Designing a minibinder against a bacterial polymerase nucleotidyl transferase domain-containing protein

Target sequence: MDQKKLVDLKDIVNRFVVELGKKGIQPERILLYGSHASGIADEWSDIDLVVISKDFEKIPSLERLTLLSRAAWPVQASIEALGYTPQEITERGKDSIIWEEIQKNYKVLYKAA

Starting binder sequence: HYFSKEERERMKEVARKALEEVMEEYRNKGISPQVVKIKIKMRLKREFRYSLSRKTVRSLAKSVFEQFIDEVKKEQ

Co-folded model of the target and the binder:
Amino acid sequence: MDQKKLVDLKDIVNRFVVELGKKGIQPERILLYGSHASGIADEWSDIDLVVISKDFEKIPSLERLTLLSRAAWPVQASIEALGYTPQEITERGKDSIIWEEIQKNYKVLYKAA
Amino acid sequence: HYFSKEERERMKEVARKALEEVMEEYRNKGISPQVVKIKIKMRLKREFRYSLSRKTVRSLAKSVFEQFIDEVKKEQ
Repeated sequence: MDQKKLVDLKDIVNRFVVELGKKGIQPERILLYGSHASGIADEWSDIDLVVISKDFEKIPSLERLTLLSRAAWPVQASIEALGYTPQEITERGKDSIIWEEIQKNYKVLYKAA
Repeated sequence: HYFSKEERERMKEVARKALEEVMEEYRNKGISPQVVKIKIKMRLKREFRYSLSRKTVRSLAKSVFEQFIDEVKKEQ
């Protein structure tokens, strides 16, 4: 992935972080995966993100998808986001298929302090 | 809409099978809806990698996931 595309994606993600904050989600990290991370994205490809935050702890998985979709709307980019707590990332047993997909080619686009 | 009859029937069959598989795993193995979403996408990408555009695969994956949501709501 070239530097101009990476800068554009980081700008998109930084704007997404602002919108997530308005909905009570403070990300610890945001990972890019899928076609953008592997360099095969086209103009129709989604920006596939994993948002890692402790604030998901009390939010059921399906409601996380609704929240993330609504936070993505003002960003005006084709964001497809998943949300996990840091503990869920560490425990990975139930979500091993997601980890296999992410580990192929991922990039950290956002990291808190 | 530019799909032949054969393409539409194959898309329907693969979509039906994908939905059946994720519903089984959701009910019986306890996978989360977030895992369901990615599994649908991955299965459809694998099946149609050489025959459908990525835009079409994305649209089909969204449709199958919406059907999953509808099925889950019926059980509540």

All structures and binding outcomes here are computed predictions, and none has been tested by experiment.

Round 1 makes R58→D + E66→S in the binder's third helix. The starting design has no reliable placement on the target, so neither old residue has known contacts. With both substitutions in place, the binder is predicted to roughly match the starting design. Neither D58 nor S66 touches the target consistently, and both are dropped.

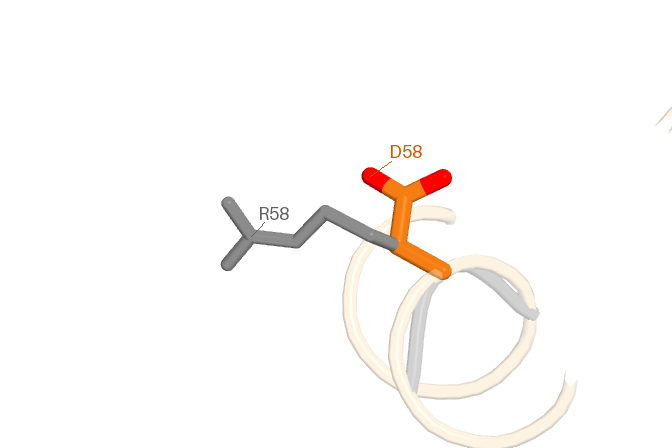
R58→D, with no target residue near enough to draw and the old binder overlaid on the new pose; close-ups show old side chains gray, new ones orange and target residues blue. The close-ups each come from a single predicted structure, whose polar contacts are dashed; the text follows the consensus of the predictions, so the two can differ.

Round 2 tries V35→I in the second helix with R54→L + K55→A in the third, again with no known contacts to lose. The predicted outcome for binding is little change. Trading two positive charges for nonpolar groups and enlarging a valine leaves the placement uncertain.

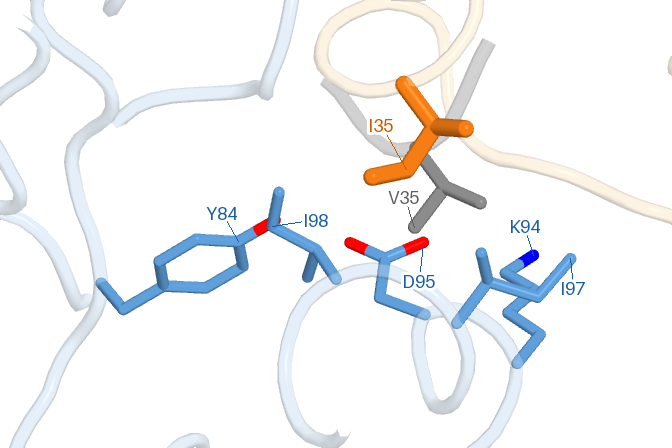
V35→I beside target Y84, D95, I97 and I98.

Round 3 makes Q34→K + K41→D in the second helix and I69→F in the third. This form of the binder is expected to grip the target less tightly. With no trustworthy pose before or after, contacts cannot explain the decline.

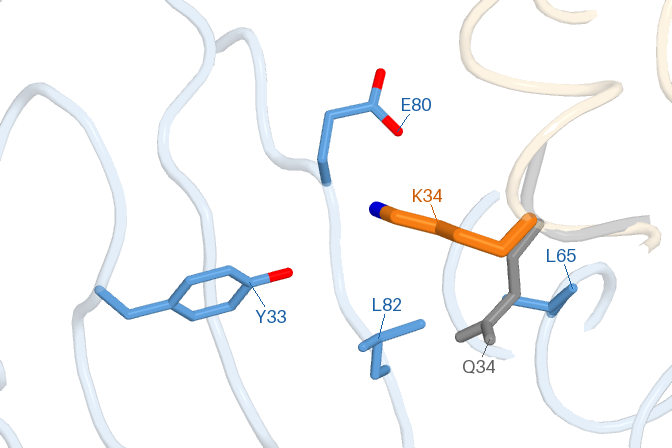
Q34→K near target Y33, L65, E80 and L82, with the old binder overlaid on the new pose.

Round 4 combines S32→Q, in the loop before the second helix, with K37→N + R54→V. The computed binding call is no real change. Two positive charges are gone, and the binder still has no definite site.

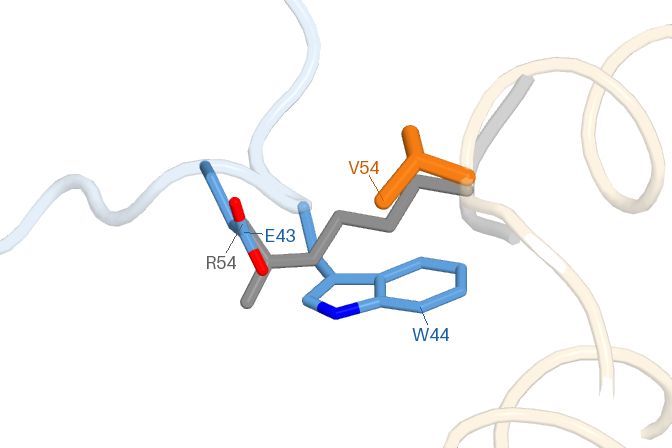
R54→V near target E43 and W44, with the old binder overlaid on the new pose.

Round 5 places R58→H + F65→W in the third helix. With these in place, the modeled binder appears about level with the starting design. The new rings do not settle its position.

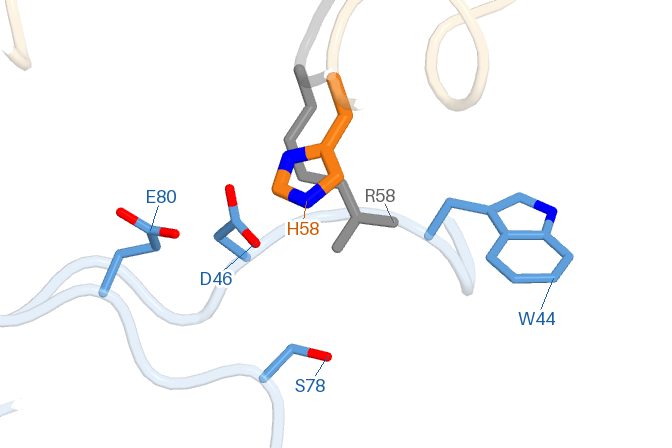
R58→H beside target W44, D46, S78 and E80.

Round 6 changes the binder by S32→N + R54→M. The predicted outcome is a decline in binding. The pose stays unresolved, so the cause is unclear.

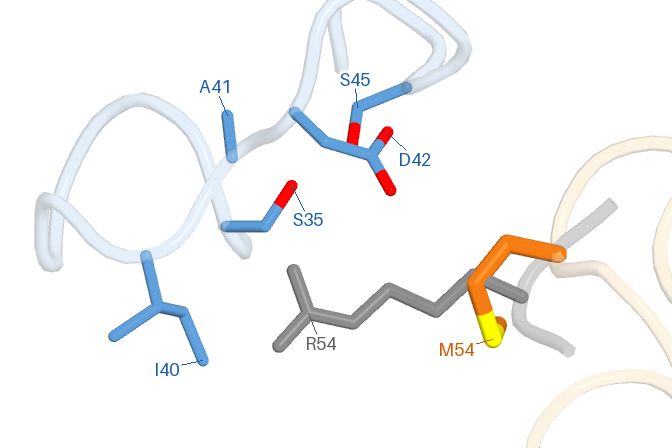
R54→M near target S35, I40, D42 and S45.

Round 7 introduces aromatic side chains with I31→Y in the loop and R54→W in the third helix. This form is expected to hold the target about as tightly as the starting design. The added bulk yields no dependable interface.

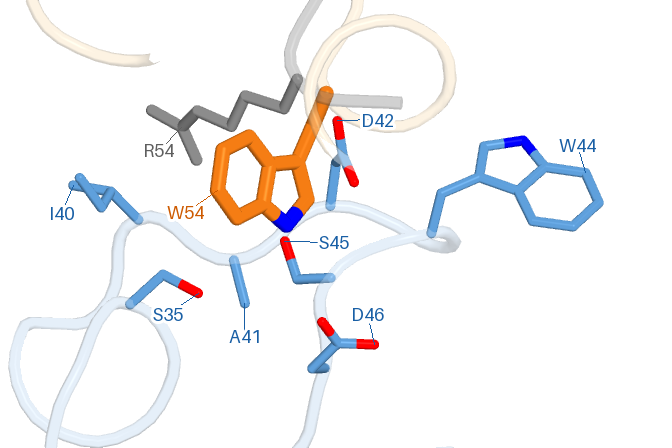
R54→W near target D42, W44, S45 and D46.

Round 8 rearranges the third helix's charges with R54→K + K55→E + R58→K. The computed binding call is about even, and the placement remains in doubt.

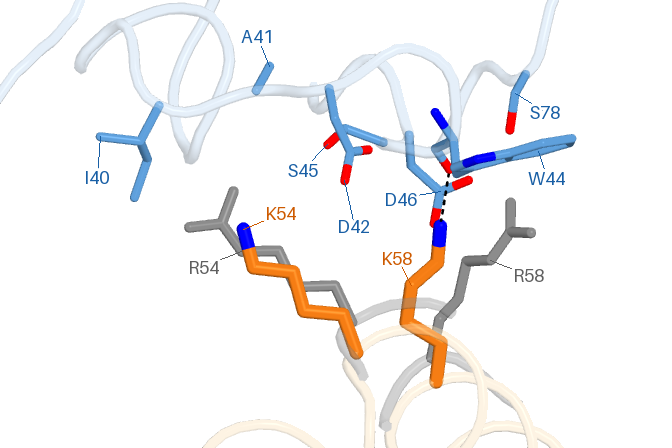
R58→K and R54→K near target D42, W44, D46 and S78.

Round 9 replaces a polar and a charged residue through Q34→F + R58→L. With this more hydrophobic pair, the binder is predicted to underperform the starting design. There are no reliable contacts to show why.

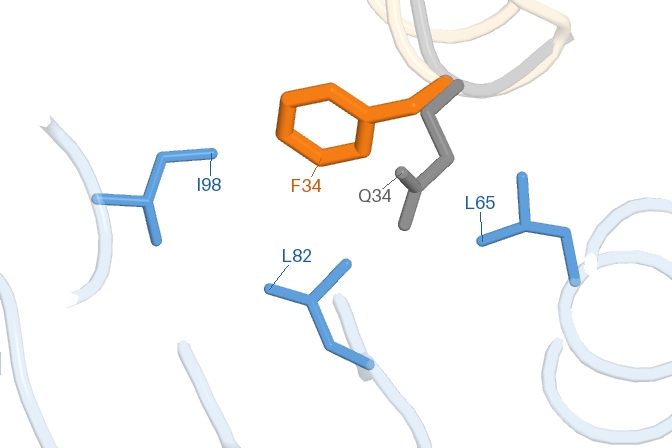
Q34→F near target L65, L82 and I98, with the old binder overlaid on the new pose.

Round 10 makes Q34→W + R54→L. The modeled outcome is weaker binding, again without a settled pose. Lysine, phenylalanine and tryptophan at binder position 34 have each accompanied a decline. That suggests glutamine suits the position, though it is never changed alone. Nothing has been carried forward yet.

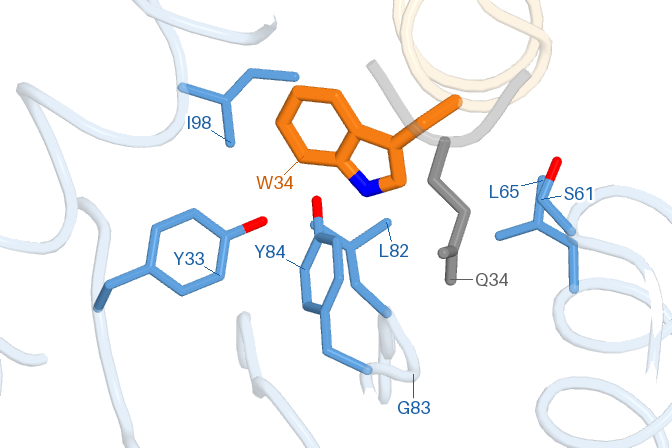
Q34→W among target S61, L65, L82 and G83.

Round 11 makes K37→H in the second helix and I69→A in the third, neither old residue having an assignable partner. This form is predicted to grip the target more tightly, and it becomes the best design so far. The binder now has a defined pose: its H37 rests against target L65 and hydrogen bonds to target E80, while its A69 meets target L62. Histidine plausibly suits this boundary between nonpolar and acidic surface because its ring can both pack and hydrogen bond. Alanine may let the third helix sit closer, but the two effects cannot be separated.

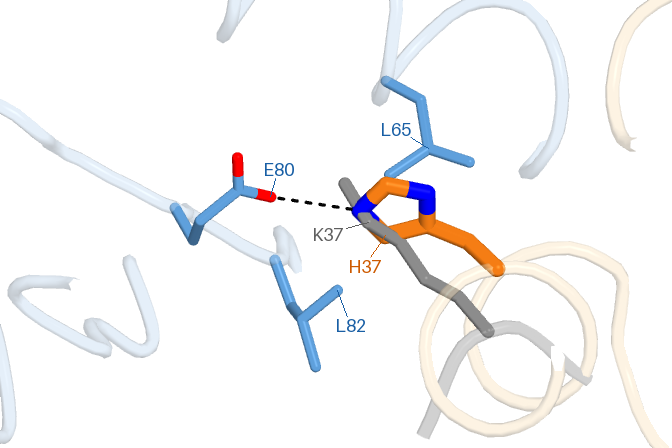
K37→H beside target L65, E80 and L82.

Round 12 makes I38→V + M42→R in the second helix. Binder I38 lies against target L82 and I98, while M42 has no lasting contact. The computed binding call is a gain, and both substitutions are kept. V38 retains L82 but gives up I98, and R42 forms a salt bridge with target E101. The backbone of binder S32 also gains a hydrogen bond to target D95, and binder Q34 settles against target S61 and R64. The new charge pair is a likely contributor, although the smaller valine may also help seat the helix.

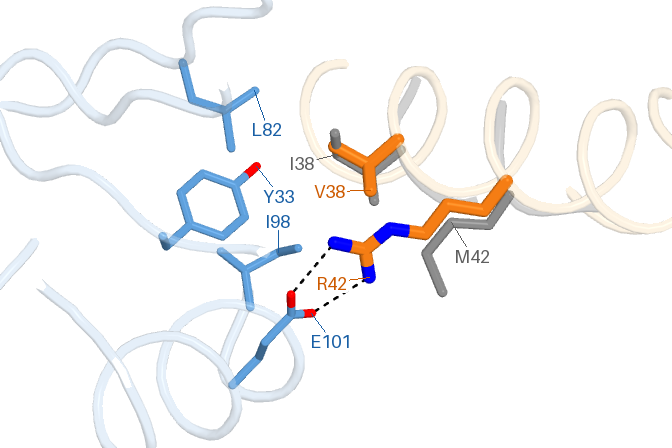
I38→V and M42→R with target Y33, L82, I98 and E101.

Round 13 tries K39→F + R54→K. Binder K39, in the second helix, has no regular partner. Binder R54 hydrogen bonds to the target's loop backbone at E43, W44 and S45 and to S78, lies against W44 and pairs with D46. With these substitutions, the binder is predicted to roughly match the best design so far, and they are not kept. F39 reaches target I97, but K54 holds only the E43 backbone and W44, and binder Q34 loses its packing on target S61, R64 and L65. Lysine lacks arginine's broad array of hydrogen bond donors, so gains and losses may cancel.

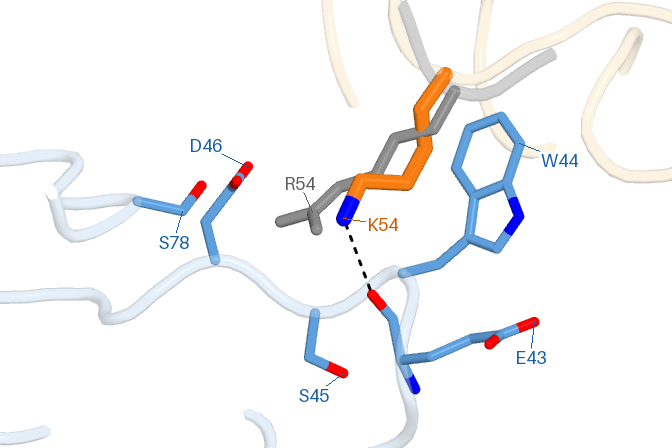
R54→K beside target E43, W44, S45, D46 and S78.

Round 14 changes the binder by K39→F + T56→D + R58→E. K39 and the third helix's T56 have no persistent contacts, while R58 forms a salt bridge with target D46. The predicted outcome is an improvement, and all three are carried forward. The new side chains hardly explain it: F39 only grazes target I97 and I98, D56 has no steady partner, and E58 puts a negative charge near D46. Elsewhere, binder V35 gains packing on target L82, V38 meets target E80, and K45 hydrogen bonds to the backbone of target W44, while Q34 loses the same packing as in round 13. A small shift of the second helix may be responsible, and no single substitution can take the credit.

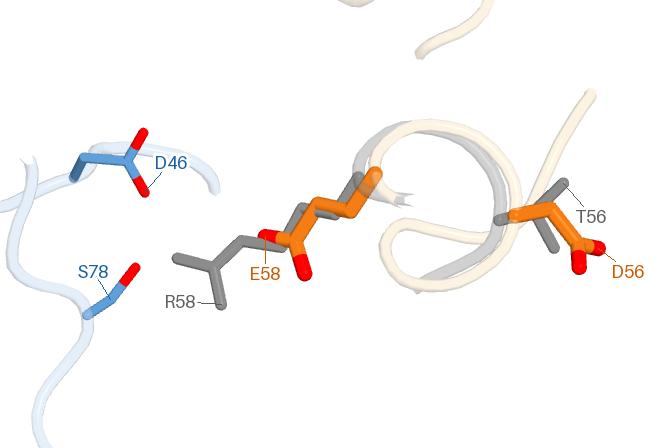
R58→E and T56→D with target D46 and S78.

Round 15 makes M23→L + E47→D + V72→I, one in each helix, at positions that do not regularly touch the target. This form is expected to bind less tightly than the best design so far and is discarded. The new residues also stay out of contact, so the interface offers no explanation. An effect on the binder's own fold is possible, since aspartate, for example, favors helices less than glutamate does.

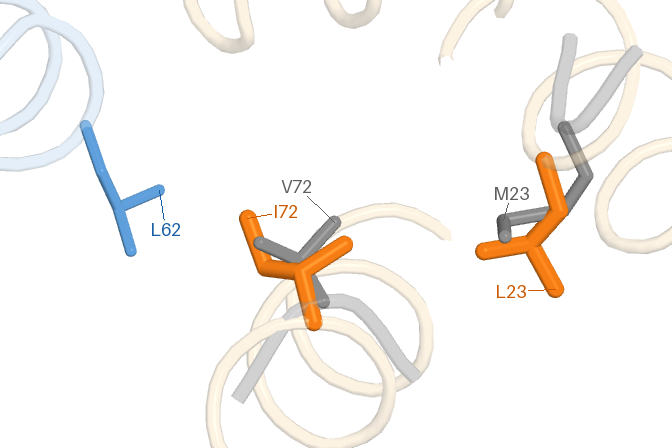
V72→I and M23→L with target L62.

Round 16 pairs R54→K with E71→I in the third helix. Binder R54 engages the target's E43 backbone, W44, D46 and S78, while E71 has no stable contact. The computed binding call is essentially no change, so the pair is left behind. K54 keeps E43 and W44 but loses D46 and S78, and I71 finds no partner. The contacts that lysine preserves may be enough here.

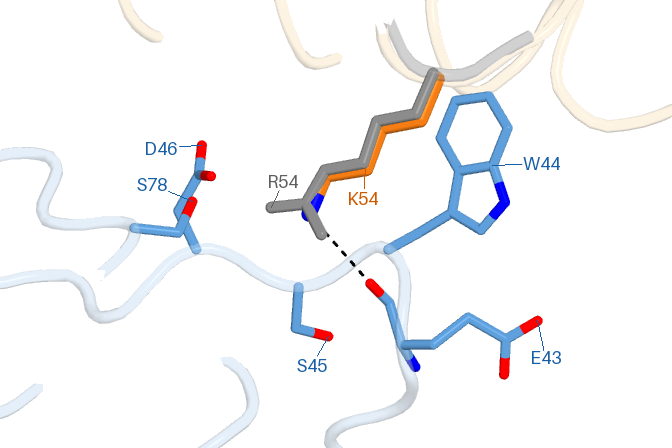
R54→K with target E43, W44, D46 and S78.

Round 17 makes K41→V + R54→K + A69→V. Binder K41 forms salt bridges with target D46 and E80, R54 has the contacts just described, and A69 now only brushes target L62. With all three in place, the binder is predicted to perform about as well as the best design so far, and none is retained. V41 gives up the salt bridges, K54 again holds only E43 and W44, and V69 packs more fully on L62. Either that packing offsets the losses, or these charge pairs matter less than they appear to.

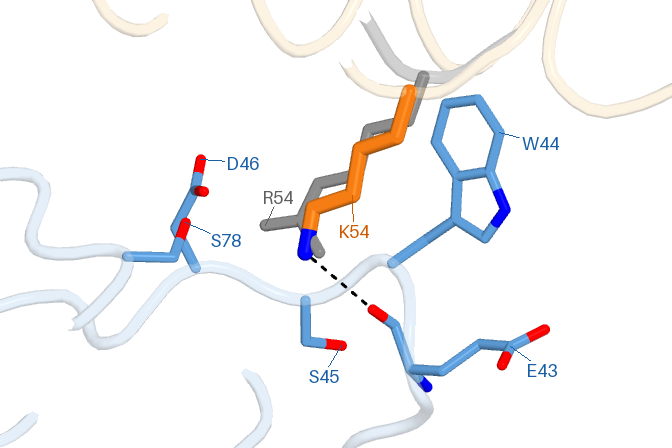
R54→K next to target E43, W44, S45, D46 and S78.

The best design overall comes from round 14 and carries K37→H + I38→V + K39→F + M42→R + T56→D + R58→E + I69→A. It is predicted to bind far better than the starting design, with a confidently modeled interface.

Final binder sequence: HYFSKEERERMKEVARKALEEVMEEYRNKGISPQVVHVFIKRRLKREFRYSLSRKDVESLAKSVFEQFADEVKKEQ

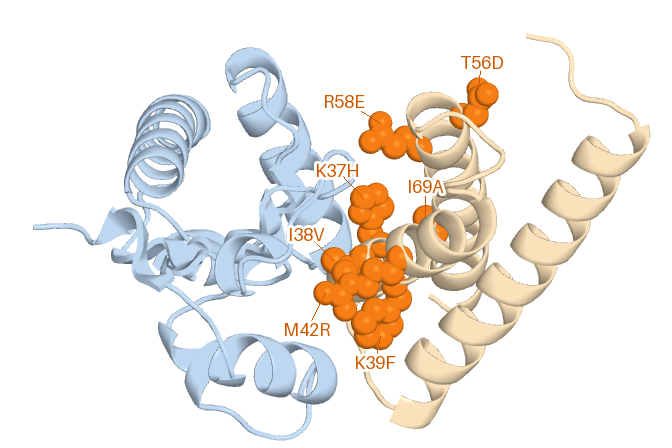
The whole final complex, with the target pale blue, the binder pale orange and side chains that differ from the start as orange spheres.

The predictions favor a binder that covers the target's nonpolar patch and meets the acidic residues around it. Binder P33 and F65 cover target L62, with F65 also on L65, and V35 lies on L82 and I98. Modest nonpolar side chains fit at binder positions 38 and 69, and histidine at 37 links target L65 and E80. Small or neutral polar residues anchor the start of the second helix, where binder S32 hydrogen bonds to target D95, and Q34 to target S61 and the G83 backbone.

Along the acidic surface, the models favor long, positive side chains. Binder R42 pairs with target E101, K41 with D46 and E80, K45 and R54 with D46, and R49 with D42. Binder K45, R49, R54 and V57 also pack around target W44. Not every charge pair appears essential: in the combinations tried, position 54 tolerates lysine, 41 tolerates valine, and 58 accepts glutamate despite its closeness to D46.

The predictions argue, tentatively, against lysine or large aromatics at binder position 34, and against assuming that conservative substitutions away from the interface are harmless. Because every round changes several residues, these preferences rest on combinations and modeled contacts.